Fitting a nanobody to a DUF2277 domain-containing protein

This site on a DUF2277 domain-containing protein posed a problem of mixed chemistry. Its helices and loops set lysines, acids and neutral polar groups among prolines, a leucine and a phenylalanine, so a binder had to cover the nonpolar patches while replacing the water it displaced from the polar ones.

Target sequence: MCRNIKPLFNFEPPASKNEMHDAALQFVRKISGYTHPSKANEAAFDDAVADIERVVKRLLKELETDAPKRDREVLIARAREKAKLRYAPRVEA

Starting nanobody: QVQLVESGGGLVQAGGSLRLSCAASGFTSPPSETRWYRQAPGKEREWVAAIDLGDDDTYYADSVKGRFTISRDNAKNTVYLQMNSLKPEDTAVYYCNVLKLRPGLPGLEYWGQGTQVTVSA

This is the structural model for those sequences.
Amino acid sequence: MCRNIKPLFNFEPPASKNEMHDAALQFVRKISGYTHPSKANEAAFDDAVADIERVVKRLLKELETDAPKRDREVLIARAREKAKLRYAPRVEA
Amino acid sequence: QVQLVESGGGLVQAGGSLRLSCAASGFTSPPSETRWYRQAPGKEREWVAAIDLGDDDTYYADSVKGRFTISRDNAKNTVYLQMNSLKPEDTAVYYCNVLKLRPGLPGLEYWGQGTQVTVSA
Repeated sequence: MCRNIKPLFNFEPPASKNEMHDAALQFVRKISGYTHPSKANEAAFDDAVADIERVVKRLLKELETDAPKRDREVLIARAREKAKLRYAPRVEA
Repeated sequence: QVQLVESGGGLVQAGGSLRLSCAASGFTSPPSETRWYRQAPGKEREWVAAIDLGDDDTYYADSVKGRFTISRDNAKNTVYLQMNSLKPEDTAVYYCNVLKLRPGLPGLEYWGQGTQVTVSA
């Protein structure tokens, strides 16, 4: 199953290229219904991931806020704690 | 096999400068991003700077902005961190992190072993 795409804006450190790539990959997997494309669809799939990653980068550069930067580790810990309170712990892939 | 070799660390007086290098070899296709991190004794590793190797965009932590400059030499597959106006608070082991993106797959990250930077008062 695709994982939720996490927020990337206004963090310290700022979103890495890998984090933007992962978000784009998860989105394309969700929309296309492929975790891994067939050989016939690889080029279209891979191009879509790259294009969306580029759009995500542009968005994060253009957004503005007065809010204090968020700590990525605190966000991750909070998400894990919410999952424990409602459901059994998940095994991460 | 991928290898990252960090160099350029050492002892310097406050107000001085150092230039760190992260030389990458063994990649079958160009890496996508290089980041510098540092870790002082008893503290968590913190991000310092990044360069997107696709378009040369650069990014800096607020604590080093205006003093540090990240750059690269395409001919040598090397990323540099020029550190000016050094402060004792900059004392740490500095690590480079190199990202290789793979189409349709999660990215791969590689870490160097680190180079010590010590800034004396």

All structures and outcomes described here were computed, not measured. Numbering runs sequentially along each chain and follows no antibody scheme.

At the start, the binder's CDR1 lay against target S16 and K17, the CDR2 aspartates paired with target lysines, and CDR3 reached from target N18 across to D46.

The first variant carried E33S in CDR1. Binder E33 had rested against target K17 and hydrogen-bonded to its backbone. In this variant, the predicted interaction with the target was greatly weakened. No reliable bound arrangement emerged, perhaps because serine was too short to reach that backbone.

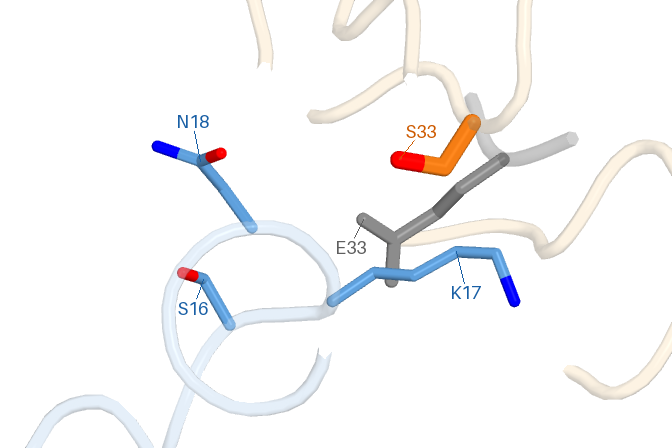
E33S beside target S16, K17 and N18, with the old side chain gray, the new one orange and target residues blue. In every panel, a dashed line is a polar contact in that particular model; some don't hold up in repeat predictions, and the text doesn't count them.

In CDR3, L99Q replaced a leucine that lay against target K17 and N18. The change seemed to help predicted binding, and the variant became the running best. Q99 kept the N18 packing and hydrogen-bonded to target S16 and the N18 backbone. The backbones of binder G107 and L108 gained bonds to target D22 and N18, respectively, while binder D62 lost its salt bridge to target K69. At this stage, the amide may have helped seat the loop.

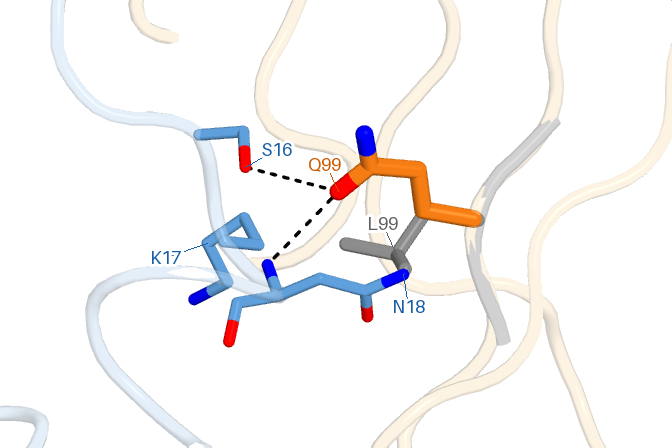
L99Q near target S16, K17 and N18, with the old binder laid onto the new pose.

P103S removed a CDR3 proline that touched target D46. This variant was predicted to bind about as tightly as the running best and was not kept. S103 hydrogen-bonded to D46, but the binder's G104 backbone let go of the same acid, suggesting an even trade.

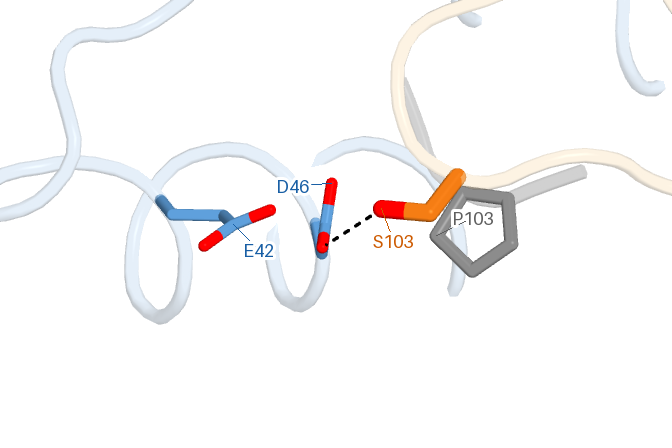
P103S with target E42 and D46.

D57E and Y59F came together in CDR2, where binder D57 had bridged target K57 and K61, and Y59 had leaned on target P14. In silico, the pair lowered affinity. F59 still met P14, but E57 paired only with K61, and binder Q99 lost its bond to the N18 backbone. The longer acid plausibly fitted less well between the lysines, though neither edit was tested alone.

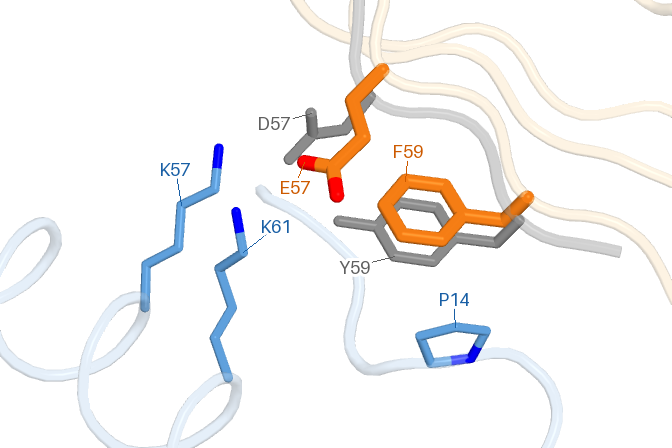
D57E and Y59F with target P14, K57 and K61.

D57V exchanged that same lysine-bridging aspartate for a small hydrophobic residue. The variant was expected to bind less tightly than the running best. Valine found no consistent partner, and binder D62 came close to the like-charged target E12. Losing both salt bridges was the likely cost.

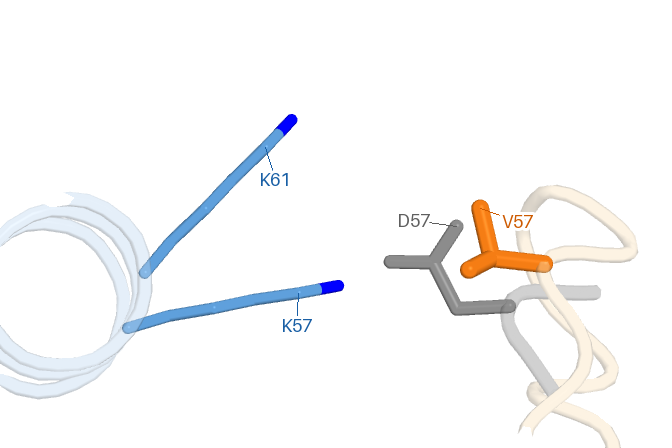
D57V with target K57 and K61.

G104W put an indole on a CDR3 glycine whose backbone bonded to target R29 and D46. Against the running best, it likely tied on predicted binding, and glycine stayed. W104 kept the R29 bond and spread over target P37, E42, F45 and D46. However, the backbone bond to D46 and binder P103's packing there both disappeared, possibly cancelling the added burial.

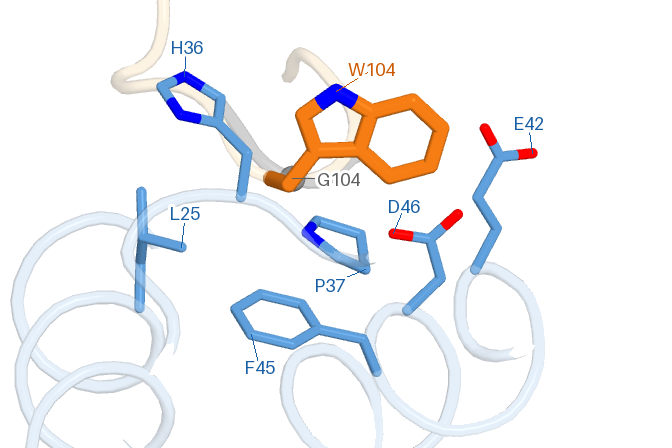
G104W among target P37, E42, F45 and D46.

G107R placed a long cation where the glycine backbone had bonded to target D22. The modelled interaction was severely weakened, and the binder could not be placed with confidence. Despite the nearby acid, this position probably needed glycine's small size or backbone freedom.

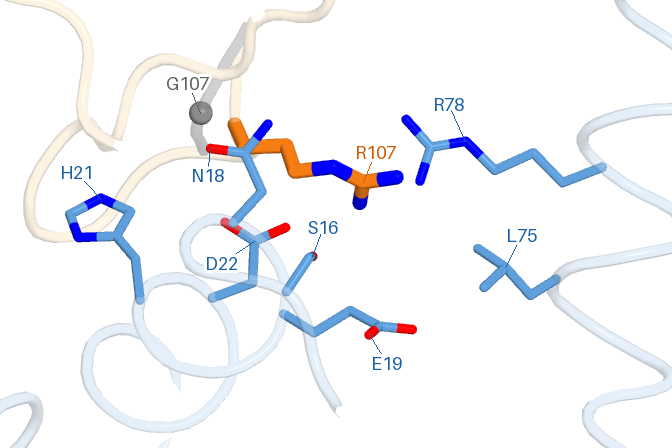
G107R laid onto the earlier design's pose, near target N18, H21 and D22.

K100Q neutralized a CDR3 lysine that only grazed target N18. The change seemed to do nothing for computed binding and was dropped. Glutamine was just as peripheral, which probably explained the indifference.

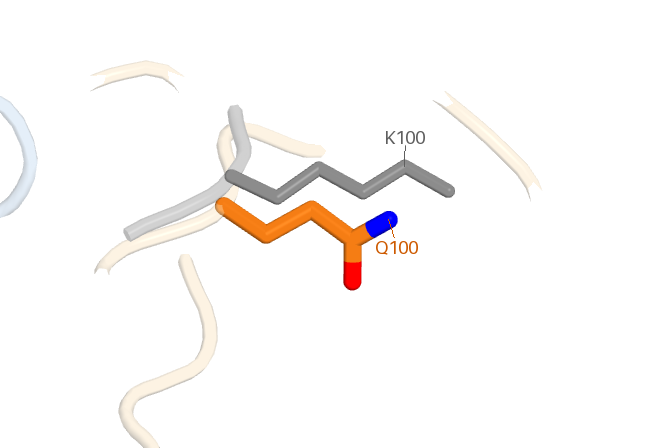
K100Q, with no target residue close enough to draw.

L108V shortened a binder residue that held target N18 through its backbone. The variant was predicted to bind about as tightly as the running best, which was retained. That bond survived, presumably because it did not depend on the side chain. Elsewhere, binder L101 gained contact with N18, while P103 and G104 lost theirs with target D46.

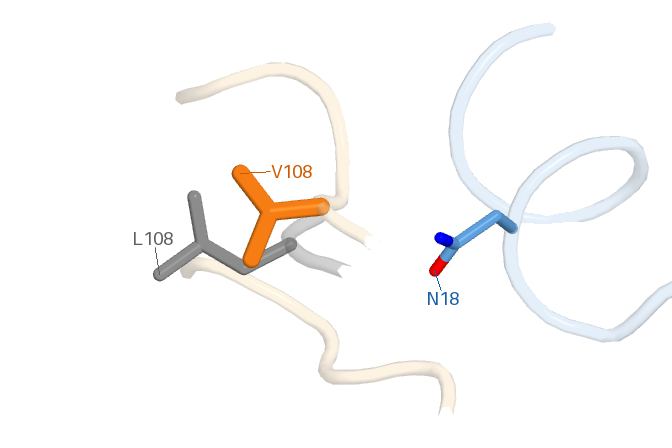
L108V beside target N18.

P106L replaced the CDR3 proline that sat on target L25. In silico, affinity fell sharply. The leucine lay against target D22 instead, a poor partner for a hydrocarbon, and the loop may also have missed the shape imposed by the proline ring.

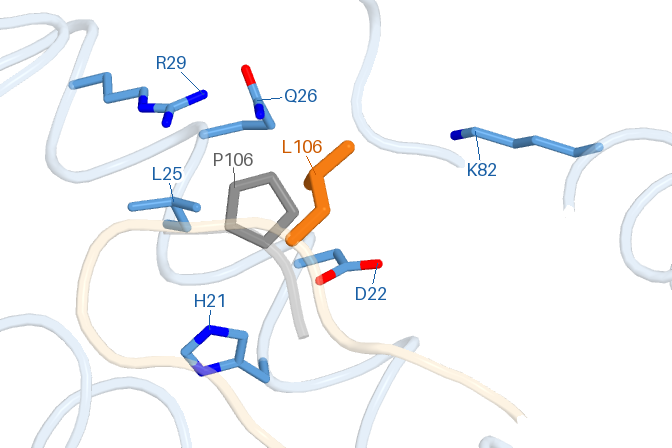
P106L with target H21, D22, L25 and R29.

L101P introduced a proline where the binder's leucine had touched target K17 and H21. The variant was expected to bind more tightly than the running best and took its place, carrying L99Q along. P101 itself merely brushed target N18. Binder Q99, however, added packing against target S16 and a hydrogen bond to N18, and binder R35 bonded to the target's A15 backbone, although binder E33 lost contact with S16. The benefit looked indirect, perhaps from a stiffer loop positioning its neighbours.

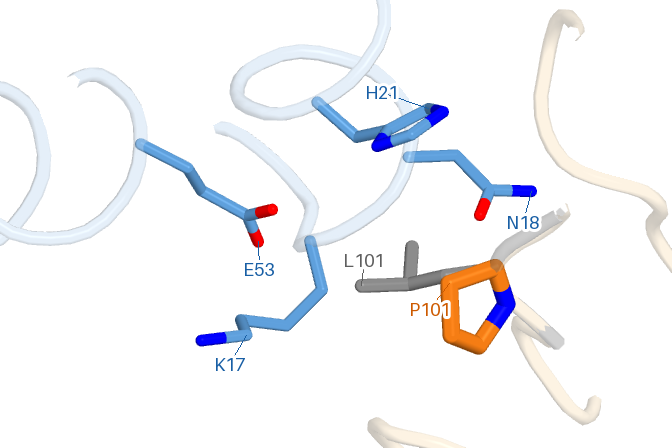
L101P with target K17, N18, H21 and E53.

P103S and G104W were then combined. Binder P103 had touched target D46, and the G104 backbone had bonded to target R29 and D46. Against the running best, the pair likely won on predicted binding, and both edits were carried forward. S103 hydrogen-bonded to D46, while W104 kept both backbone bonds and covered target H36, P37 and F45. Binder P101 also settled against target H21. Each edit alone had tied and lost the backbone bond to D46, so keeping it may have let the new contacts count. Those single edits predated L101P, however, so the proline may also have contributed.

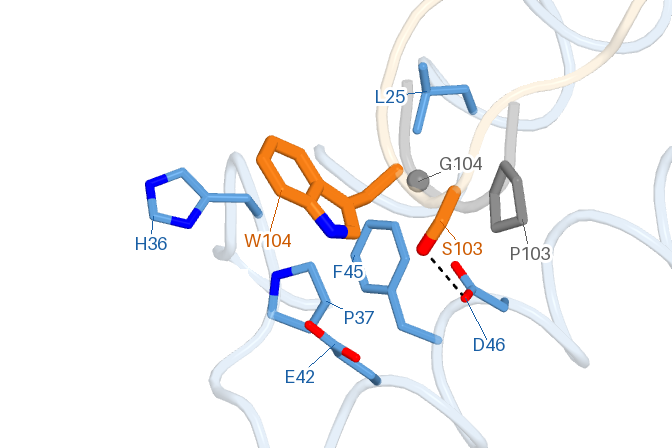
P103S and G104W among target H36, P37, F45 and D46.

D57Y and R102H altered the aspartate bridging target K57 and K61 and a CDR3 arginine whose backbone bonded to target H21. In this variant, the predicted interaction was greatly weakened. H102 kept its backbone bond, but Y57 only rested against K61. Binder P106 also left target L25, and W104 lost its bond to target D46. The missing charge probably contributed, given D57V, but R102H could not be cleared.

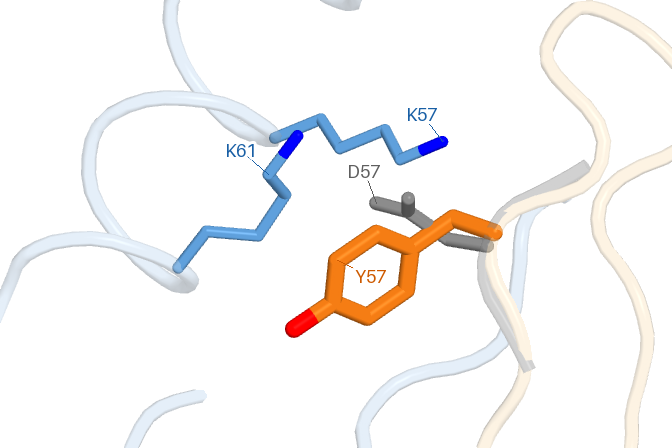
D57Y with target K57 and K61.

Q99L restored the original leucine in place of the glutamine bonded to target S16 and N18. The change seemed to leave modelled binding about where it was, and glutamine stayed. Leucine retained only the packing against N18. The contacts did not explain this tie, though the remodelled CDR3 may no longer have needed the hydrogen bonds.

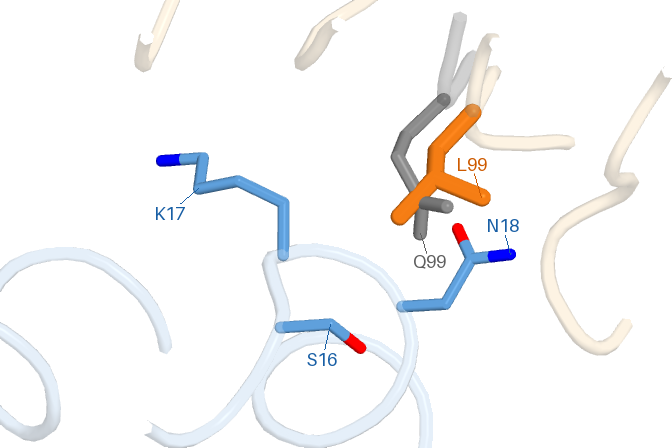
Q99L with target S16, K17 and N18.

S32N and R35Y came together in CDR1. Binder S32 had touched target K17, and R35 had lain against target S16 while bonding to the P14 backbone. This variant was predicted to bind far less tightly than the running best. Both new residues kept their packing, but the P14 bond vanished, and CDR3 lost contacts with target H21 and D46. Tyrosine may have been a poor substitute for arginine's flexible donor, though neither edit was isolated.

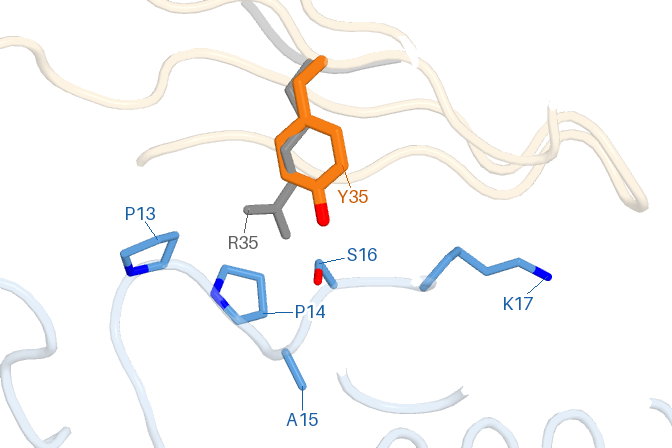
R35Y with target P14, A15 and S16.

D57P put a proline at the CDR2 position that paired with target K57 and K61. Computed affinity dropped steeply, and no trustworthy complex emerged. Proline removed the charge and may have distorted the loop as well.

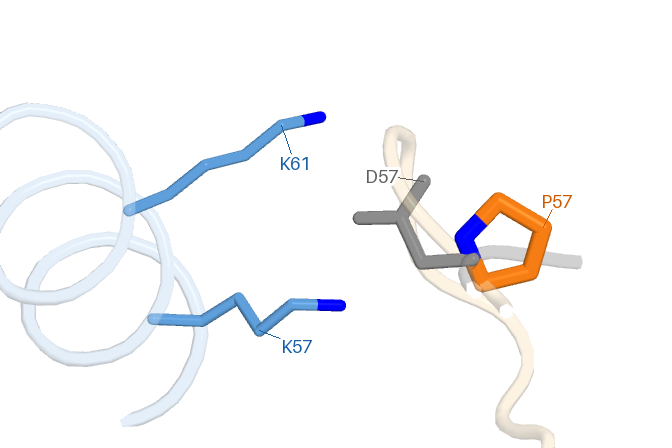
D57P laid onto the earlier design's pose, near target K57 and K61.

G107R was tried on the remodelled CDR3, where the glycine backbone still bonded to target D22. The variant was expected to bind much less tightly than the running best. Again the binder found no convincing placement, suggesting that the loop still could not accommodate arginine here.

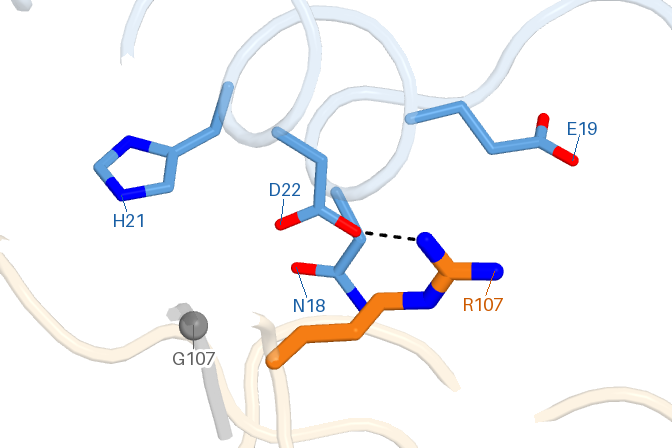
G107R with target N18, E19, H21 and D22.

Q99N shortened the binder amide that bonded to target S16 and N18. Against the running best, it likely tied on predicted binding and was not kept. N99 still held S16 and the N18 backbone but lost the other bond to N18, while binder P101 and R102 let go of target H21. As with leucine, the position appeared tolerant in this loop.

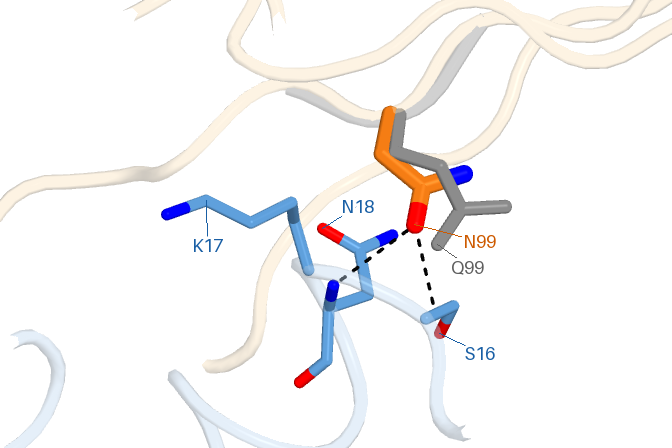
Q99N with target S16, K17 and N18.

The best design overall carried L99Q, L101P, P103S and G104W. It was predicted to bind far better than the start, although its modelled interface was only moderately confident.

Final nanobody: QVQLVESGGGLVQAGGSLRLSCAASGFTSPPSETRWYRQAPGKEREWVAAIDLGDDDTYYADSVKGRFTISRDNAKNTVYLQMNSLKPEDTAVYYCNVQKPRSWLPGLEYWGQGTQVTVSA

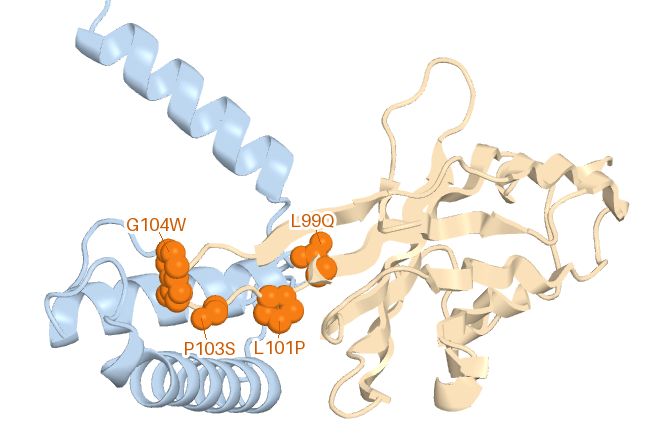
The whole final complex, with the target pale blue, the binder pale orange and the side chains that differ from the start as orange spheres.

For this target, the predictions favored short acids facing the lysines. Binder D52, D55 and D57 together held target K17, K57 and K61, and every variant lacking D57 fared worse, even one with glutamate. In CDR1, they favored keeping the long polar E33, and probably R35, to reach the target backbone.

In CDR3, they favored proline at 101 and the pairing of a small hydroxyl at 103, facing target D46, with tryptophan at 104 over target H36, P37 and F45. Glutamine at binder position 99 helped early but later proved replaceable, and positions 100 and 108 tolerated the edits tried. Besides losing E33 or D57, the changes to avoid were replacing P106, which sat on target L25, and adding bulk at G107, where the backbone met target D22.